# Nanobody contacts on ribosomal protein eL18

A methionine projects from a helix of the large ribosomal subunit protein eL18 of Nitrososphaerota, where it meets the framework, CDR2 and CDR3 of a designed nanobody. All structures and changes in binding described here come from computation, not measurement.

Target sequence: MGKKAIIKMKNQLVLKLVGELKKSSKKNKAPIWAKLAELAVKPSSVKRVVNITRISRLTKENDVIIVPGKVLGTGILLHKITLCSFSISNSAAKKILGAGGKILSFKEMVEKFPTGKDVVIIG

Starting nanobody: EVQLVESGGGLVQPGRSLTLSCAASGFLFVFDAMGWYRQAPGKQRELVAAIFFGISIYADSVKGRFTISRDNAKNSIYLQMNSLRPEDTALYYCAALEGFFSDPAYWGQGTQVTVSS

A model of the two together, with the target as the first chain:
């Protein structure tokens, strides 16, 4: 029961994520979380793919960012950031952590930045 | 290249607890989603619990009794199984997706859990 069962698991997780983001948007009067819920259900063909080079160019030390898509490892990052994304490659994760940064879950991101102030969507 | 190795299965009495572990090896730092499935003889493999960046889901039959957790430092996930019942008897498999957009994930070989008097 490989592929079909895995697709079901992925869909259930996306639906729970969407529900939690919609709740958080309403609770905190923060439209960013509702926007992310919309982006999470989009087909994979339209979801963002962002590499480390682009992240490095668009961010500064201590920036907090969300990539509504996949983060890939091409590039060099020399400053720390806080990142939340729908997906991240192993190489990208190593580079962000290696620069002193953090990778947060969506739950952690909403808890630490409930209104989304100074949180930037890249991609 | 990713390997998933389950451990912690065994024979336990009803009402007791057991913790399953799944260690991932390879080049993946963080999987998009990981989880536990189980298969009893003659039945289809079913989802038990899954975790994605701190978001957890559970099959209705295990809610309140089982807890999935993740330790990124050890590249591992765990399944704490409390209040075990004979119907929890199954071969338990760890599974992982490589990415949110990826085709089928990796599976472990399974660890047997048997709940009987």
């Amino acid at each position: 029961m490989g592929k079909k069962a895995i697709i079901k698991m992925k869909n259930q997780l996306v639906l729970k994520l969407v529900g939690e983001l919609k709740k958080s948007s309403k609770k905190n009067k923060a439209p960013i979380w509702a926007k992310l819920a919309e982006l999470a259900v989009k087909p994979s063909s339209v979801k963002r793919v962002v590499n480390i080079t682009r992240i490095s160019r668009l961010t500064k030390e201590n920036d907090v960012i969300i990539v509504p898509g996949k983060v890939l490892g091409t590039g060099i990052l020399l400053h720390k950031i806080t990142l939340c994304s729908f997906s991240i490659s192993n190489s990208a994760a190593k580079k962000i952590l290696g620069a002193g940064g953090k990778i947060l879950s969506f739950k952690e991101m909403v808890e630490k930045f409930p209104t989304g102030k100074d949180v930037v969507i890249i991609g | 290249e990713v390997q998933l190795v389950e451990s912690g299965g065994g024979l336990v009495q009803p009402g007791r607890s057991l913790t399953l572990s799944c260690a991932a090896s390879g080049f993946l730092f963080v999987f998009d989603a990981m989880g536990w499935y189980r298969q009893a003889p003659g039945k289809q493999r079913e989802l038990v619990a899954a975790i994605f960046f701190g978001i957890s889901i559970y099959a209705d039959s295990v809610k309140g009794r089982f807890t999935i957790s993740r330790d990124n430092a050890k590249n591992s996930i765990y399944l704490q199984m409390n209040s075990l019942r004979p119907e929890d008897t199954a071969l338990y498999y760890c599974a992982a997706l490589e990415g949110f957009f990826s085709d089928p994930a990796y599976w472990g070989q399974g660890t047997q859990v048997t709940v009987s008097s």

Residues are numbered sequentially along each chain, with no antibody numbering scheme. The methionine is target Met9, initially flanked by binder Leu47, Ala50 and Leu97. Every substitution is in the binder. Each mutant is made from the best design so far and compared with it, and substitutions carry forward only where stated.

## CDR3 and CDR1, from the first helix to target Ile88

For binding to the target, Gly35Met with Phe100Asn is predicted to be detrimental. Binder Gly35 has no lasting target contact, while Phe100 in CDR3 rests against target Val14 and Phe86. The mutant cannot be placed reliably on the target. Asparagine may suit that nonpolar patch poorly, or methionine may crowd the space at position 35, but the effects cannot be separated.

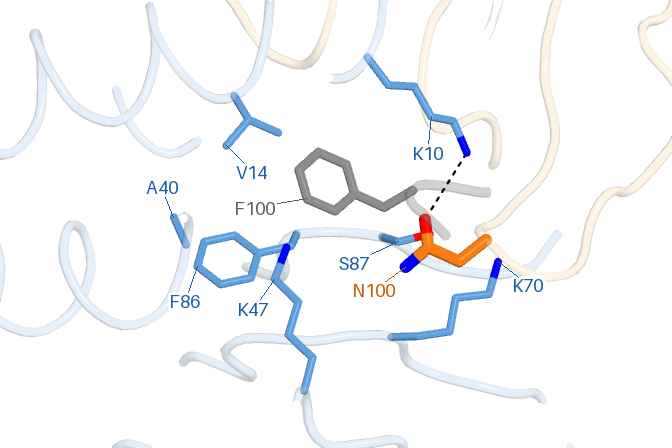
Phe100Asn near target Val14 and Phe86, with the old side chain in gray, the new one in orange and target residues in blue. Only one of the repeated predictions is pictured each time, with dashes for its possible hydrogen bonds; a bond that most other predictions lack is treated as absent in the text.

Predicted binding strength for the Leu97Asp mutant seems level with the best design so far. Leucine's contact with target Met9 gives way to a salt bridge with target Lys10. The binder shifts, and its Phe101 leaves target Gly69 and meets Val14. The charge pair may offset the lost hydrophobic contact.

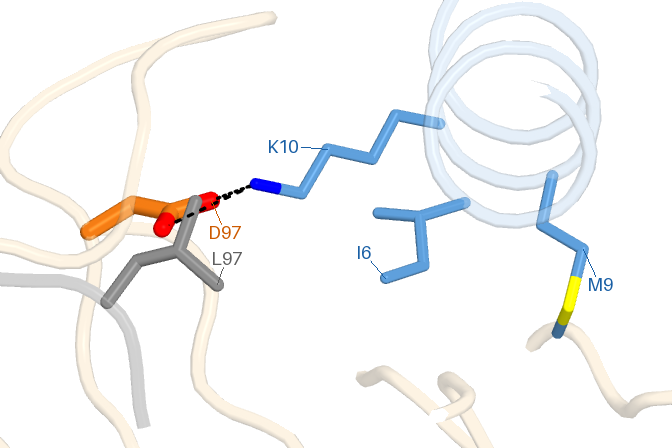
Leu97Asp beside target Ile6, Met9 and Lys10.

Computed affinity after Leu97Trp is reduced. Where leucine lies against target Met9, tryptophan yields no dependable model of the complex. Since the smaller aspartate is tolerated, excess bulk is a plausible cause.

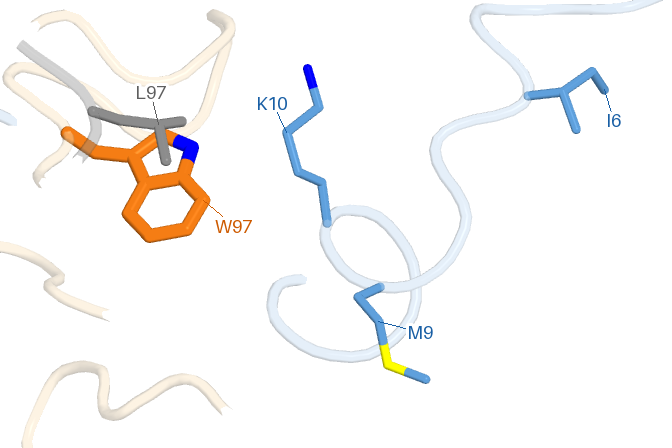
Leu97Trp beside target Ile6, Met9 and Lys10.

In models of the complex, the Phe27Leu mutant binds about as favorably as the best design so far. The CDR1 phenylalanine only grazes target Asn90 and Lys94, and leucine keeps no regular contact, so there seems little to lose.

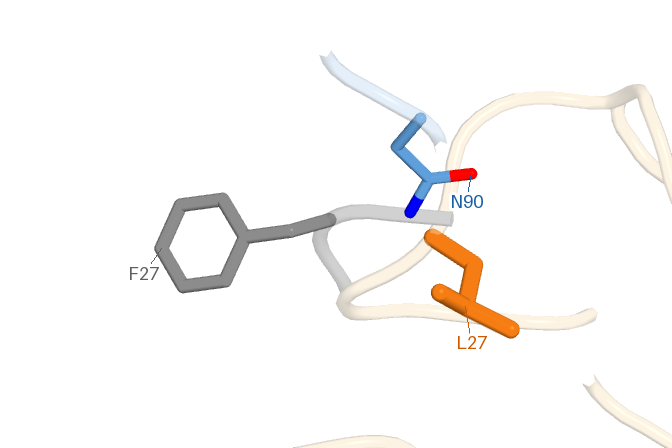
Phe27Leu near target Asn90.

Following Pro104Lys, predicted binding is enhanced, and the substitution is carried forward. Proline brushes target Ile6, whereas lysine has no persistent partner. The gains lie elsewhere: binder Asp103 forms a salt bridge with target Lys10, and binder Phe31 reaches target Ile103. Removing proline's backbone constraint may let CDR3 settle differently.

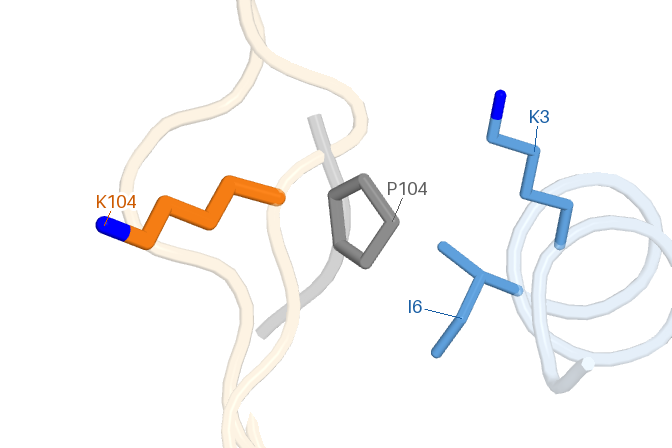
Pro104Lys near target Lys3 and Ile6.

For binding to the target, Phe29Asn is predicted to be neutral. In the best design so far, this CDR1 ring lies on target Ile88 and Ser89. Asparagine stays against Ile88 and hydrogen-bonds to its backbone, which may compensate for the smaller contact surface.

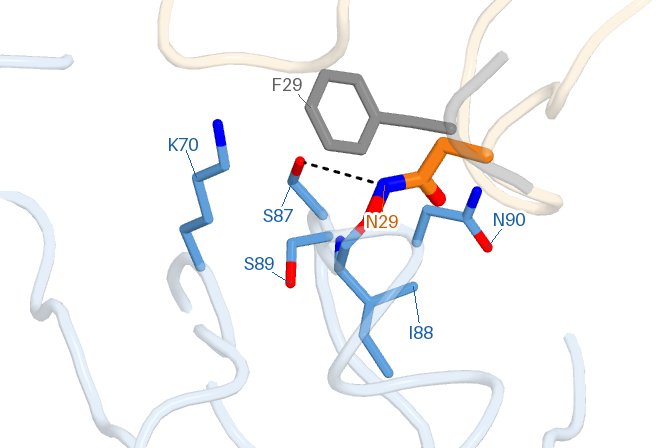
Phe29Asn beside target Ile88, Ser89 and Asn90.

Modelled binding strength for the mutant with Val30Ile and Phe31Asp seems higher than for the best design so far, and both substitutions are kept. Valine only skims target Ile88 and Ala93. Isoleucine fits against both and against Asn90, while its backbone hydrogen-bonds to that of Ile88. Binder position 31 gives up its contacts with target Ile88, Ile103 and Leu104. A closer fit at position 30 may outweigh that loss, though neither substitution is tested alone.

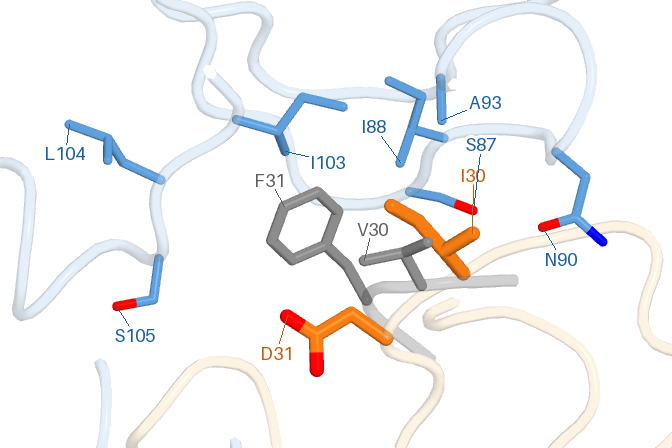
Val30Ile and Phe31Asp with target Ile88, Asn90, Ala93, Ile103 and Leu104.

## CDR2 along target Gln12, Leu13 and Lys16

Expected affinity after Ile55Met is reduced. Isoleucine lies against target Lys16 and Leu17, and methionine keeps both while extending to Glu20. The contacts do not explain the decline, although ordering a flexible side chain may cost more than ordering a branched one.

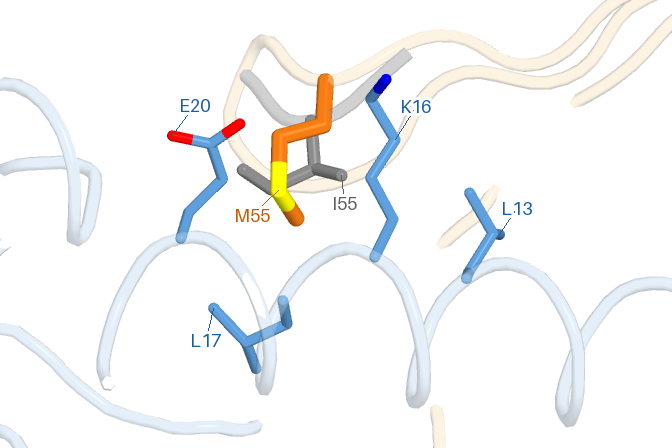
Ile55Met beside target Lys16, Leu17 and Glu20.

In the modelled complex, the mutant with Ile57Phe and Ser102Thr binds less favorably than the best design so far. Isoleucine spans target Gln12, Leu13 and Lys16, but phenylalanine retains only Gln12, and binder Ser56 loses its backbone hydrogen bond to target Lys16. In CDR3, threonine turns serine's faint contact with target Lys10 into a backbone hydrogen bond, and binder Leu47 gains target Lys8. The ring may fit the helix poorly, but its effect is not isolated.

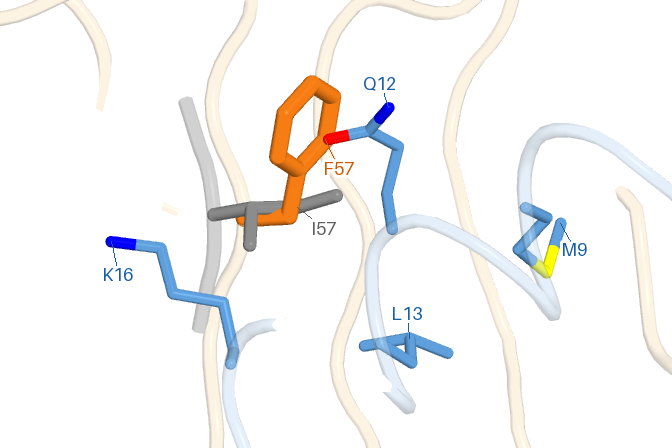
Ile57Phe beside target Gln12, Leu13 and Lys16.

Following Ile57Val, computed binding is essentially unaltered. Valine preserves the contacts with target Gln12, Leu13 and Lys16, and binder Phe53 picks up target Ser85. A compact, branched side chain appears sufficient here.

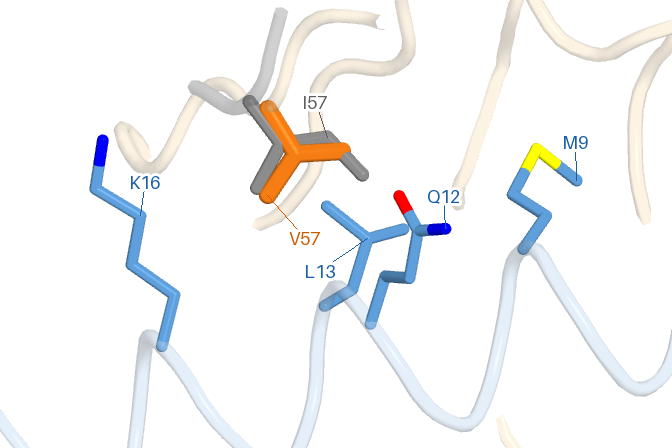
Ile57Val beside target Gln12, Leu13 and Lys16.

For binding to the target, Ala50Leu with Ile55Met is predicted to be strongly detrimental. Beforehand, binder Ala50 sits against target Met9 and Leu13, and binder Ile55 against target Lys16 and Leu17. Afterwards, the binding arrangement is uncertain. Ile55Met alone costs less, suggesting that leucine adds to the damage by overfilling a space suited to a methyl group.

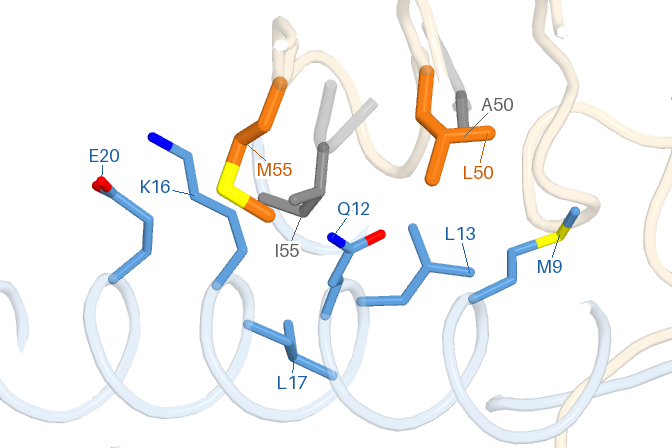
Ala50Leu and Ile55Met with target Met9, Leu13, Lys16 and Leu17.

## The loops around target Asn90, Ser105 and Phe86

Predicted binding strength for the Leu28Thr mutant seems level with the best design so far. Leucine's backbone bonds to the backbone of target Asn90, and threonine's still hydrogen-bonds to that residue. Binder Phe53 also gains target Ser85. A contact made through the main chain probably depends little on the side chain.

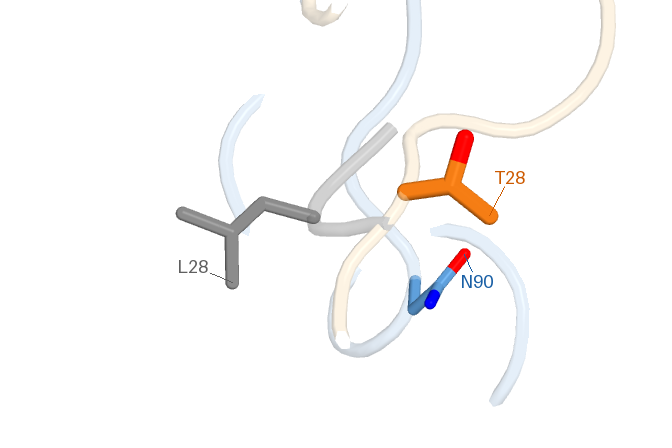
Leu28Thr beside target Asn90.

Computed affinity after Phe53Ser is greatly improved, and this mutant becomes the best design so far. The CDR2 phenylalanine leans on target Ser105. Serine instead sits against target Phe106, forms backbone-to-backbone hydrogen bonds with Phe106 and Lys107, and also bonds to the Phe106 backbone through its hydroxyl. Binder Phe52 gains target Phe86 and Phe106, although binder Ser56 loses its bond to target Lys16. Removing the ring probably lets the main chains approach closely enough to pair.

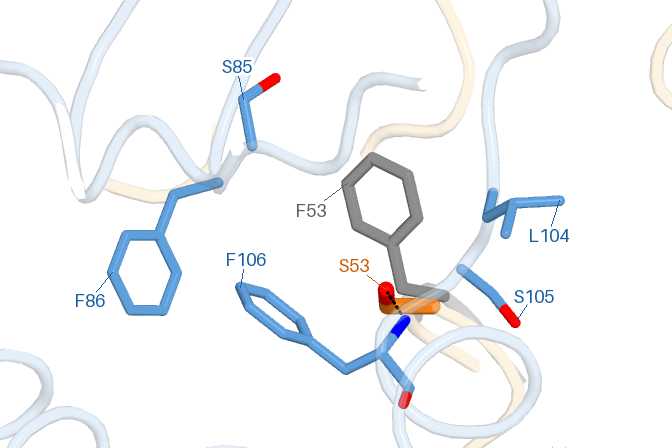
Phe53Ser with target Phe86, Ser105 and Phe106.

In models of the complex, the Ser102Asp mutant binds about as favorably as the best design so far. Serine's glancing contact with target Lys10 is replaced by a salt bridge with target Lys70. Binder Ser56 regains its bond to target Lys16, and binder Phe100 and Trp107 reach target Lys10 and Gly2, respectively. The cost of stripping water from the charges may cancel these gains.

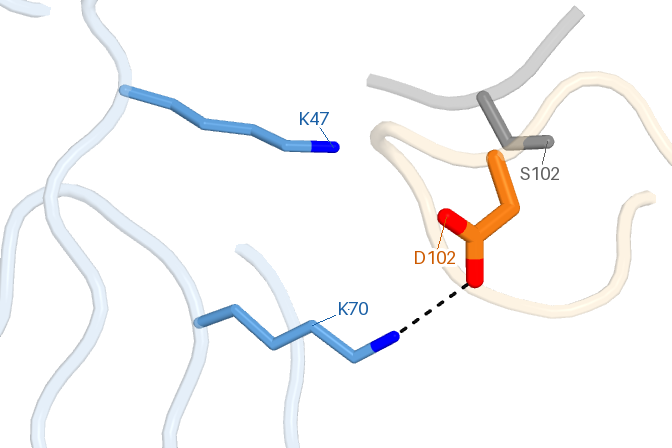
Ser102Asp near target Lys47 and Lys70.

Following Phe29Trp, predicted binding is much the same. Phenylalanine now covers target Lys70, Leu72, Ile88 and Ser89. Tryptophan adds target Ser87, and the bond from binder Ser56 to target Lys16 returns. With asparagine also tolerated earlier, position 29 seems undemanding.

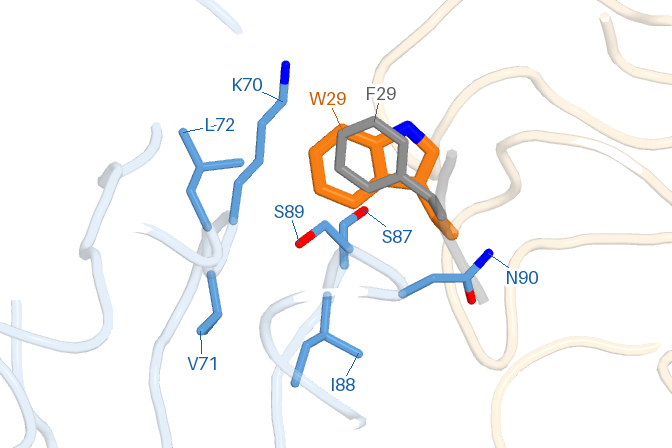
Phe29Trp with target Lys70, Leu72, Ser87, Ile88 and Ser89.

For binding to the target, Phe27Trp with Phe100His is predicted to be detrimental. Either ring at binder position 27 only brushes target Asn90. Histidine keeps target Phe86 but loses Val14. Binder Phe101 also leaves target Phe86, and binder Ile30 leaves target Asn90 and Ala93, although binder Ser56 recovers its bond to target Lys16. As with asparagine, a more polar residue at position 100 may be the cause, but again a second substitution accompanies it.

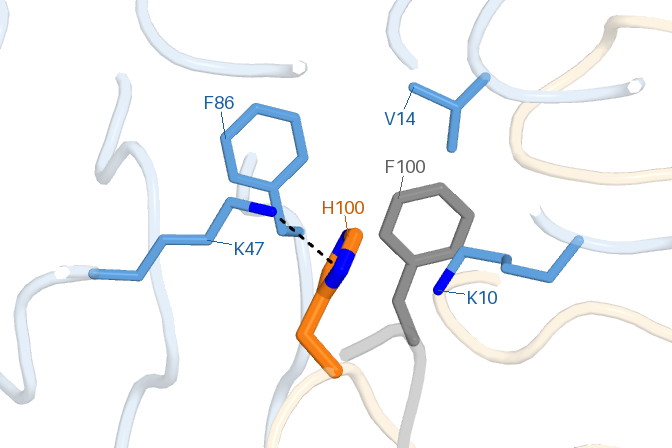
Phe100His near target Val14 and Phe86.

Modelled binding strength for the mutant with Ile30Met and Phe52Val seems far lower than for the best design so far. Methionine touches target Ser105, giving up isoleucine's backbone bond to target Ile88 and its contacts with Ile88, Asn90 and Ala93. Valine keeps target Leu13 but loses the rings of Phe86 and Phe106. Binder Leu28 also loses its backbone pairing with target Asn90, while binder Ser56 regains its bond to target Lys16. CDR1 and CDR2 both seem to lose their hold, so neither substitution can take the blame alone.

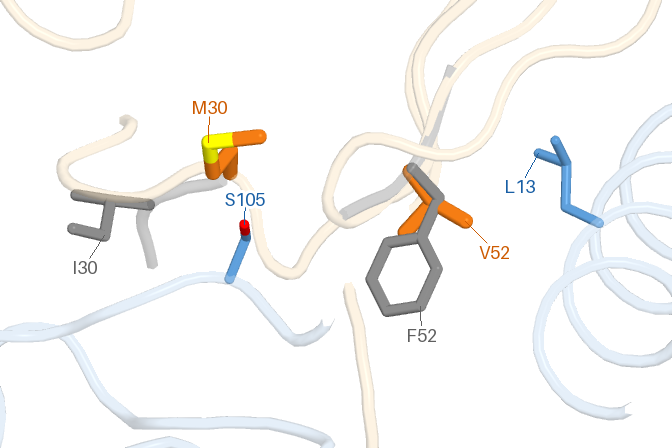
Ile30Met and Phe52Val with target Leu13 and Ser105, the old binder laid onto the new pose.

## CDR3 at the target's N-terminus

Expected affinity after Ala105Trp is essentially unchanged. Alanine contacts target Ile6, and tryptophan adds Lys3. Binder Phe27 gains target Asn90 and binder Asp31 gains target Ser105, but binder Phe29 loses target Ile88 and Ser89. Binder Leu28 still bonds to target Asn90, though no longer to its backbone. The gains and losses may balance.

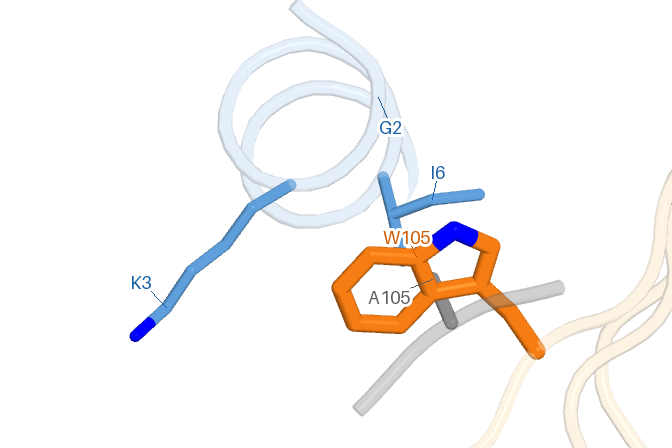
Ala105Trp beside target Gly2, Lys3 and Ile6.

In the modelled complex, the Ala105Tyr mutant binds about as favorably as the best design so far. Tyrosine keeps target Ile6 and adds Gly2 and Lys3. Target Lys10 gains a contact with binder Phe100 but loses its salt bridge with binder Asp103. Chain ends are often mobile, which may explain why neither aromatic residue helps here.

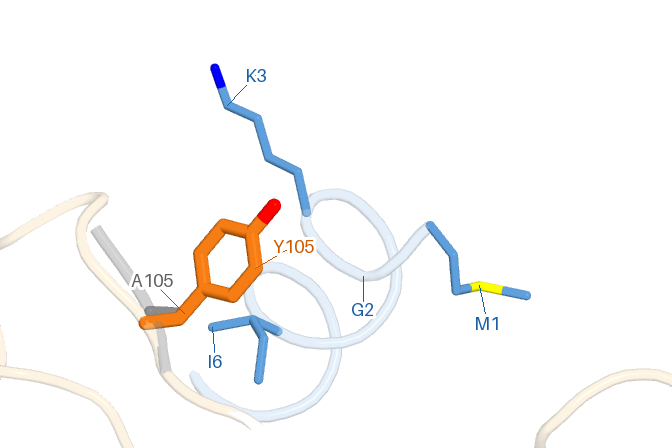
Ala105Tyr beside target Met1, Gly2, Lys3 and Ile6.

## The whole interface

The best design overall carries Val30Ile, Phe31Asp, Phe53Ser and Pro104Lys. It is predicted to bind far better than the starting nanobody, and its interface is modelled with confidence.

Final nanobody: EVQLVESGGGLVQPGRSLTLSCAASGFLFIDDAMGWYRQAPGKQRELVAAIFSGISIYADSVKGRFTISRDNAKNSIYLQMNSLRPEDTALYYCAALEGFFSDKAYWGQGTQVTVSS

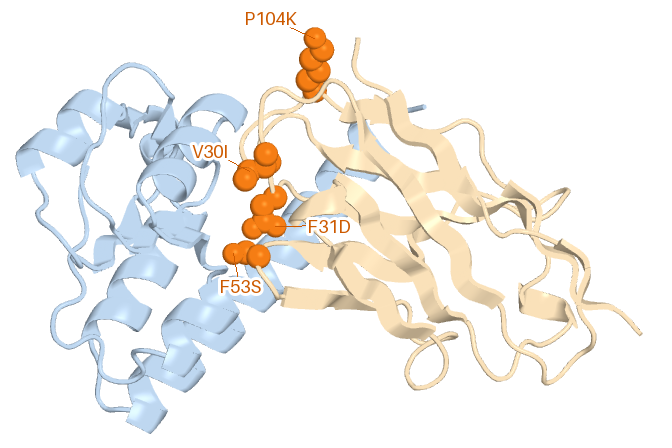
The final complex, with the target in pale blue, the binder in pale orange and side chains that differ from the start as orange spheres.

The predictions favor a binder that combines main-chain pairing with closely fitted hydrophobic contacts. Serine at binder position 53, pairing with target Phe106 and Lys107, gives the clearest gain, while binder Leu28 and Ile30 pair with target Asn90 and Ile88. Along the target's Met9 helix, the favored binder residues are a small Ala50, a branched Ile55, isoleucine or valine at 57, and a medium-sized side chain at 97. Lysine is preferred to proline at 104, apparently through its effect on the loop. Phenylalanines at binder positions 52 and 100 seem to suit the patch around target Phe86, although the evidence for them, as for Ile30 and Ala50, comes from paired substitutions.

The predictions disfavor tryptophan at binder position 97 and methionine at 55 and, less certainly, bulk at 50 or 57, methionine at 30, a small residue at 52 and polarity at 100. New salt bridges from binder positions 97 or 102 and larger rings at 29 or 105 bring no clear predicted benefit.